Researcher: The target is an SCP2 sterol-binding domain-containing protein from a Bacteroidota bacterium.

Its sequence, possibly a single domain, is MSYLWHMTLEEIQQAISERVARASDLRASVKFVLDGDKIIHVDTHQIPPKLSNEDKPADCTVRLSSDVFSDIISGRTSAATAFMFGKIKIEGNMSVALAISRLL

The starting 64-residue minibinder is DEEAEKEFKKNVKERQKQIKKLYKEYKEEPDPDDKEKLKDELDRFIKRQIESLEEAAKALEKQQ

This is the structural model for those sequences.
């Protein structure tokens, strides 16, 4: 039970980095805002993608809890399903948002 | 195209409302056989919505 309550920010960043590295056709910037206050900014315009914790502008901002992120990464739910239930808030370019959902 | 993105967001909100309604009906159904049927209906509906959104994403990507 307690092991399912959170991933660390570092673990979440590693998971994002691995998935984004495999998606060679994405060229965008995405800002993940976890739990309202944790930032992972991802820039895929370069190889390898650049990750940072700076709160910088992005083409798309994706807001979700770290618990929902953990559920997606573990396979307990899908990014698309979580989005359809309103557990993920998306602002900005919707085509980028949909491309990102495929990575998760 | 801003108009295409606006229409897409509107359709997403409508789909989310429909899914939440079906989920509420599923949760509130007392008959186990009917509850199972509602679960199957909800799962199929979610799958169709995901497929529709993926098609829309492909169309939007081609506009780039």
């Amino acid at each position: 039970m307690s092991y399912l309550w959170h991933m660390t920010l570092e673990e979440i960043q590693q998971a994002i980095s691995e998935r984004v590295a495999r998606a060679s056709d994405l060229r965008a910037s995405v800002k993940f805002v976890l739990d309202g206050d944790k930032i992972i900014h991802v820039d895929t315009h370069q190889i390898p993608p650049k990750l940072s914790n700076e709160d910088k502008p992005a083409d798309c901002t994706v807001r979700l809890s770290s618990d929902v992120f953990s559920d997606i990464i573990s396979g307990r739910t899908s990014a698309a399903t979580a989005f359809m239930f309103g557990k993920i808030k998306i602002e900005g370019n919707m085509s980028v948002a949909l491309a990102i959902s495929r990575l998760l | 195209d801003e108009e295409a993105e606006k229409e897409f967001k509107k359709n997403v909100k409508e789909r989310q409302k429909q899914i939440k309604k079906l989920y509420k009906e599923y949760k509130e159904e007392p008959d186990p056989d009917d509850k199972e049927k509602l679960k199957d209906e909800l799962d199929r509906f979610i799958k169709r919505q995901i497929e529709s959104l993926e098609e829309a994403a492909k169309a939007l990507e081609k506009q780039q």

Where do they meet?

Modeller: At a largely hydrophobic site: target A80, T81, F83, M84, F85, M94, S95 and L98 in helices, I90 and E91 in a strand, and G86, G92 and N93 in loops. Every structure and binding outcome here comes from computation rather than experiment. Each step is compared with the working design, the best so far.

Researcher: Is binding preserved with Q16R, in the binder's first helix?

Modeller: No, predicted binding is reduced. Binder Q16 hydrogen-bonds to the target's F83 backbone and rests against M84. With arginine, no reliable pose emerges, perhaps because the longer, charged side chain cannot reproduce the amide's fit.

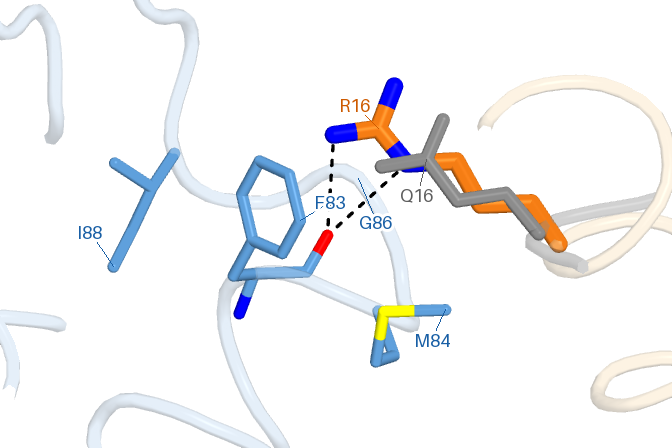
Q16R near target F83, M84 and G86, with the old side chain gray, the new one orange and target residues blue. Throughout, dashed lines are the polar contacts of just the one model drawn; some don't hold up in repeat predictions, and the text doesn't count them.

Researcher: In what direction, if any, would E5Y in the same helix move binding?

Modeller: Predicted binding stays about level, so E5 remains. The glutamate grazes target N93 and M94, while tyrosine lies against M94 and hydrogen-bonds to the G92 backbone. Binder I46 also reaches target M84, yet these additions bring no clear benefit.

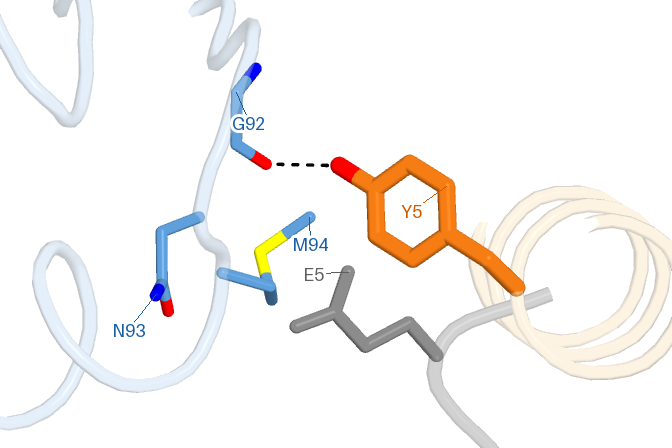
E5Y beside target G92, N93 and M94.

Researcher: Does K9G retain, exceed or fall short of the working design's binding?

Modeller: It is predicted to retain it, and is not adopted. In the first helix, K9 only brushes target G92 and M94. Glycine makes no lasting contact, but there seems little to lose.

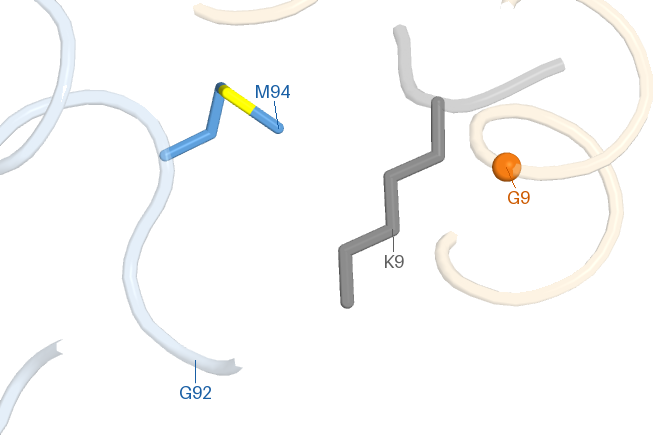
K9G with target G92 and M94.

Researcher: How does D40R+E61A, in the second helix, compare?

Modeller: It probably outperforms the working design in predicted binding, and takes its place. Position 40 has no stable target contact before or after, whereas A61 meets target S95 where glutamate had no steady partner. That contact may help, but neither replacement is tested alone.

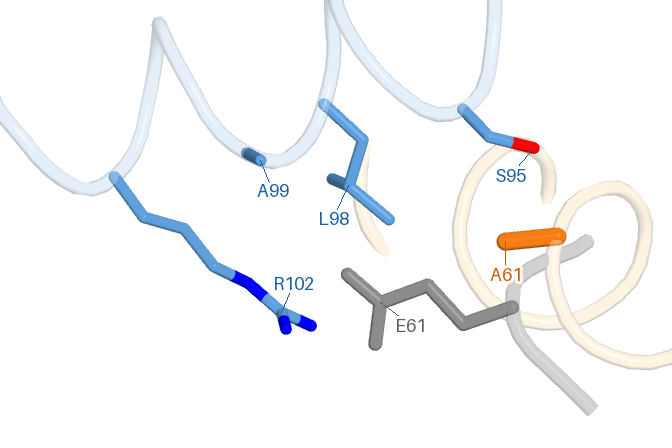
E61A near target S95, L98 and R102.

Researcher: Does Q16F improve recognition of the target?

Modeller: No, predicted recognition worsens sharply, and the pose becomes uncertain. A phenyl ring cannot supply glutamine's hydrogen bond to the target's F83 backbone, which may matter more than matching the hydrophobic surroundings.

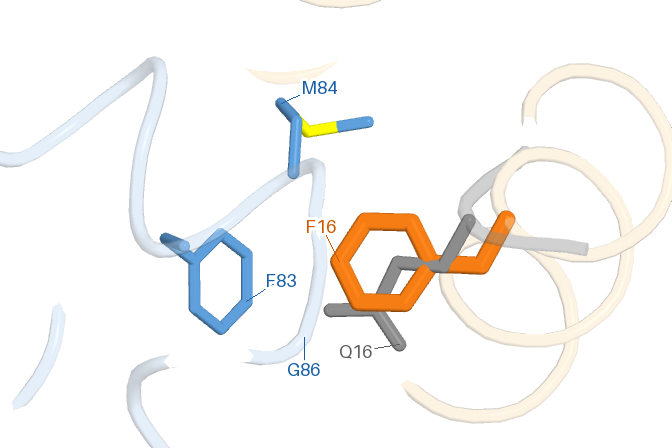
Q16F laid onto the earlier design's pose, beside target F83, M84 and G86.

Researcher: Is binding preserved with the smaller Q16S?

Modeller: No, it is predicted to fall, with no dependable pose. Serine can form hydrogen bonds, but is probably too short to reach the target's F83 backbone and cover M84 as glutamine does.

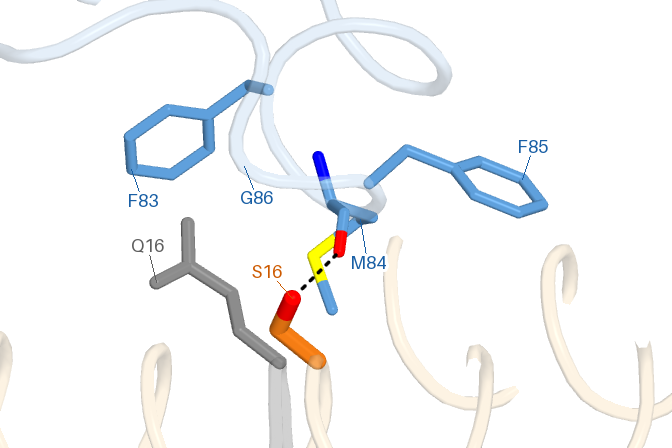
Q16S among target F83, M84, F85 and G86.

Researcher: Which way does E5Y move binding with D40R+E61A present?

Modeller: Upward in the prediction, so it is kept. Glutamate's glancing contacts with target G92, N93 and M94 give way to an aromatic ring against M94, a good partner for methionine. The same replacement was neutral earlier, so background appears to matter, though the contacts do not show why.

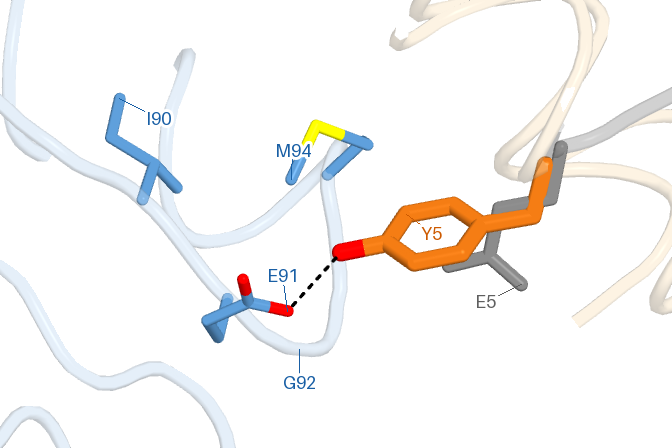
E5Y near target G92 and M94, with the old binder laid onto the new pose.

Researcher: Does Q16R now match, exceed or fall short of the working design?

Modeller: Its predicted binding falls far short. Glutamine's hold on target F83 and M84 again gives way to an uncertain pose, so the accepted replacements do not appear to compensate.

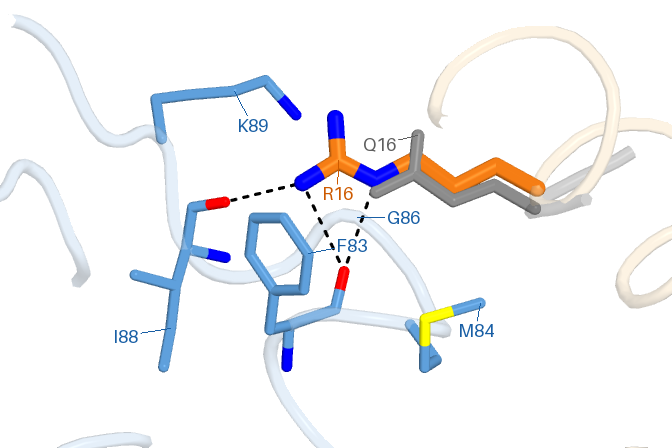
Q16R with target F83, M84, I88 and K89.

Researcher: How does Y5F+L53R affect the binder?

Modeller: It is expected to underperform badly, with no convincing pose. Binder Y5 sits against target M94, and L53, in the second helix, against target M84. Phenylalanine keeps the ring, while arginine brings charge to a hydrophobic contact. That makes L53R the likelier cause, although the pair cannot prove it.

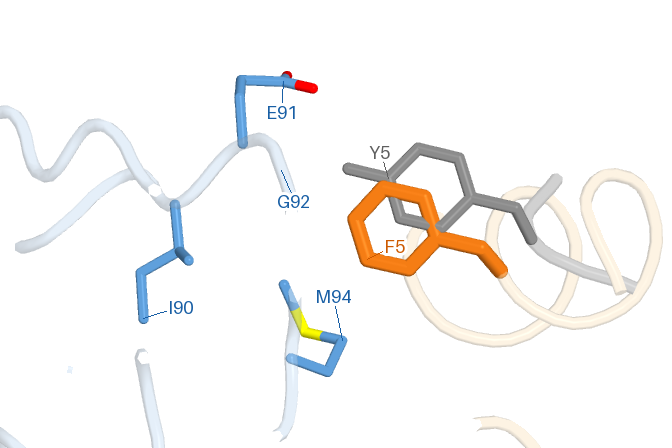
Y5F laid onto the earlier design's pose, near target I90, G92 and M94.

Researcher: Does Q49G, in the second helix, improve recognition?

Modeller: Yes, modelled recognition improves, and G49 carries forward. Both residues scarcely reach target M84, but binder R15 now meets M84, and binder Q16 meets target G86. Removing the side chain may let the first helix settle closer.

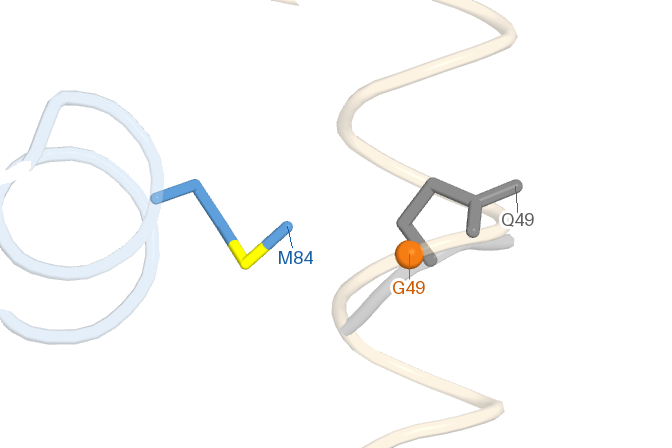
Q49G beside target M84.

Researcher: Is binding preserved with the neighbouring I50Q?

Modeller: No, predicted binding drops steeply. Binder I50 fits against target A80 and M84, whereas glutamine yields no trustworthy pose. A polar amide probably suits that nonpolar patch poorly.

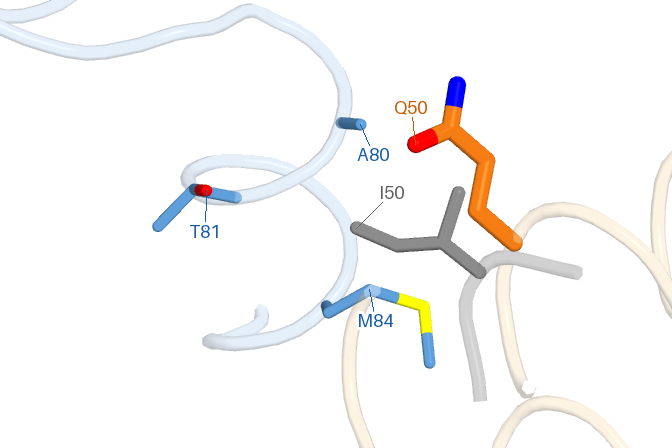
I50Q with target A80, T81 and M84.

Researcher: In what direction would I46L+K58M, both in the second helix, move binding?

Modeller: Far downward, as computed. Binder I46 touches target F85, and leucine adds T81 and M84. M58 removes a like-charge pairing with target R102 but finds no steady partner. Despite further gains elsewhere, binder F8, Q16 and I50 lose target M94, G86 and M84, respectively. Those losses may outweigh the gains, but neither replacement can be singled out.

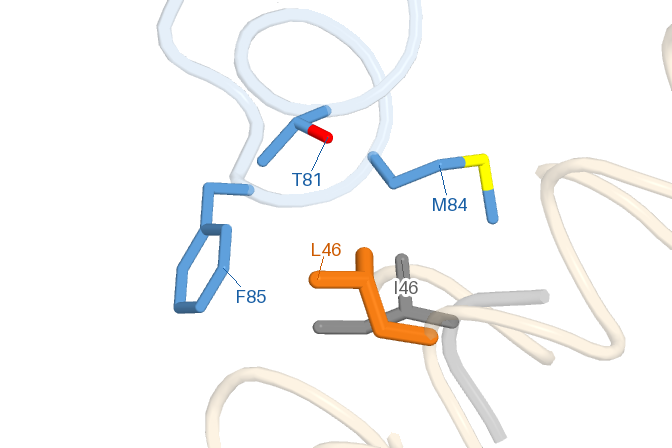
I46L with target T81, M84 and F85.

Researcher: Does V12M, in the first helix, retain, exceed or fall short of current binding?

Modeller: It is predicted to fall short. Either side chain contacts target F83, but the longer methionine may displace its neighbours. Although some contacts appear, binder R15 and I50 lose target M84, binder Q16 loses target G86, and binder K20 approaches the similarly charged target K89.

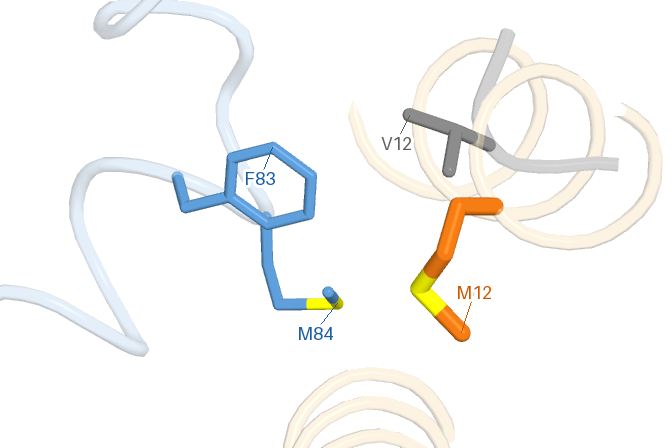
V12M beside target F83 and M84.

Researcher: How does Q16R fare with G49 in place?

Modeller: It probably underperforms by a wide margin, with no reliable predicted pose. Glutamine now touches target G86 as well as M84 while bonding to the F83 backbone, a niche that arginine seems unable to fit.

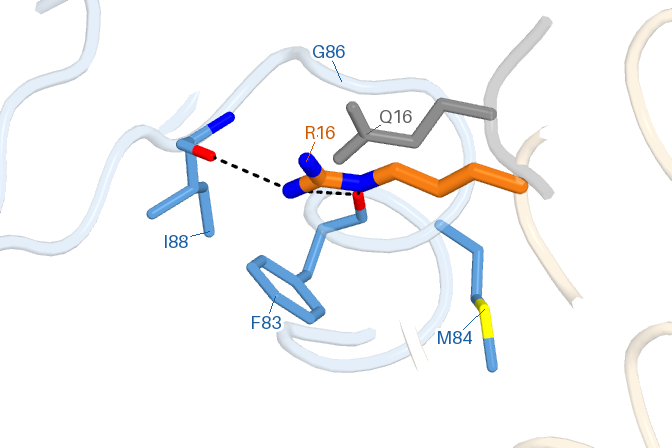
Q16R near target F83, M84, G86 and I88.

Researcher: Does Q64V, at the binder's tail, improve recognition?

Modeller: No, predicted recognition is much worse. Q64 hydrogen-bonds to the target's M94 backbone, which valine's side chain cannot do. The pose shifts, binder I50 and L53 lose target M84, and binder Q16 loses target G86. The terminal glutamine may therefore act as an anchor.

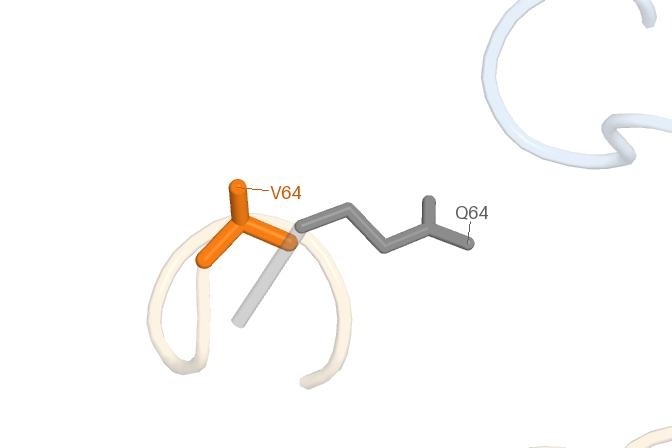
Q64V with the old binder laid onto the new pose and no target residue close enough to draw.

Researcher: Is binding preserved with L53V?

Modeller: Preserved and improved in the prediction, so V53 joins the working design. Both residues lie against target M84, so the contacts alone do not explain the gain. Valine may keep the hydrophobic match with less crowding.

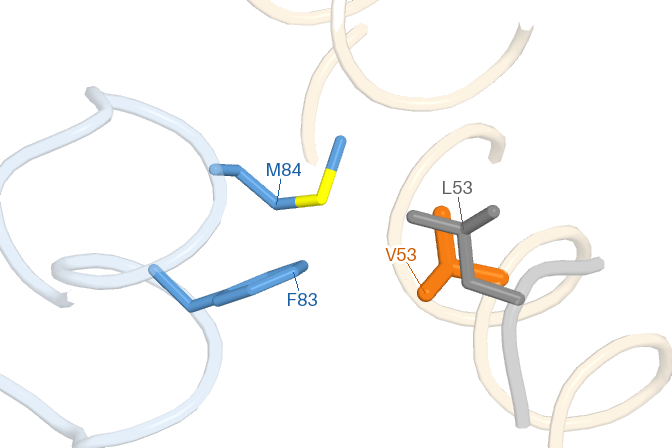
L53V beside target F83 and M84.

Researcher: Which way would I19W, in the first helix, move binding?

Modeller: Steeply downward, by prediction. Binder I19 nestles against target M84 and F85, while tryptophan leaves the pose unresolved. Its large ring is probably too bulky for that space.

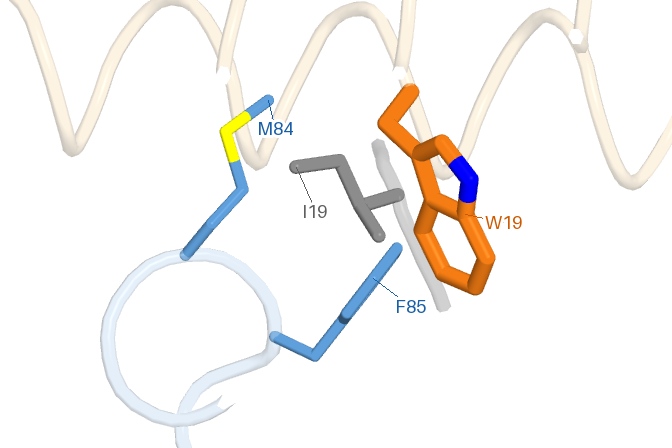
I19W with target M84 and F85.

Researcher: Does the adjacent K20I retain, exceed or fall short of the working design's binding?

Modeller: It roughly retains the predicted binding, so K20 stays. Lysine skims target F85 and G86, and isoleucine makes fuller contact with F85, apparently to little advantage.

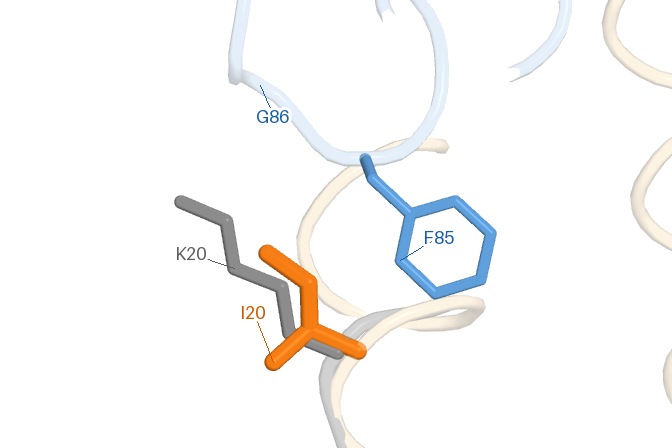
K20I beside target F85 and G86.

Researcher: Which design is best overall?

Modeller: The one carrying E5Y+D40R+Q49G+L53V+E61A. Its predicted binding is far better than the starting design's, and its interface is modelled with confidence.

Its sequence is DEEAYKEFKKNVKERQKQIKKLYKEYKEEPDPDDKEKLKRELDRFIKRGIESVEEAAKALAKQQ

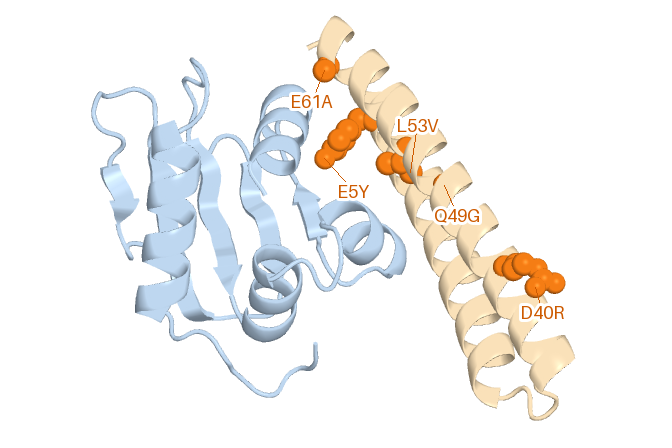
The final complex, with the target pale blue, the binder pale orange and side chains that differ from the start as orange spheres.

Researcher: What does this target want from a binder?

Modeller: The predictions favor moderately sized hydrophobic side chains around target A80, F83, M84 and F85, supplied by binder V12, I19, I46, I50 and V53, with Y23 alongside. Around target M94, S95 and L98, they favor the binder's aromatic Y5 and F8 and small A57 and A61. Binder Q16 and Q64 add hydrogen bonds to the target backbone, and glycine is preferred to glutamine at binder position 49.

On the binder, they argue against replacing either hydrogen-bonding glutamine, enlarging positions 12 or 19, making 50 polar and, less certainly, putting charge at 53. Extra contacts alone do not ensure better predicted binding, especially when they come at the expense of the existing fit around target M84.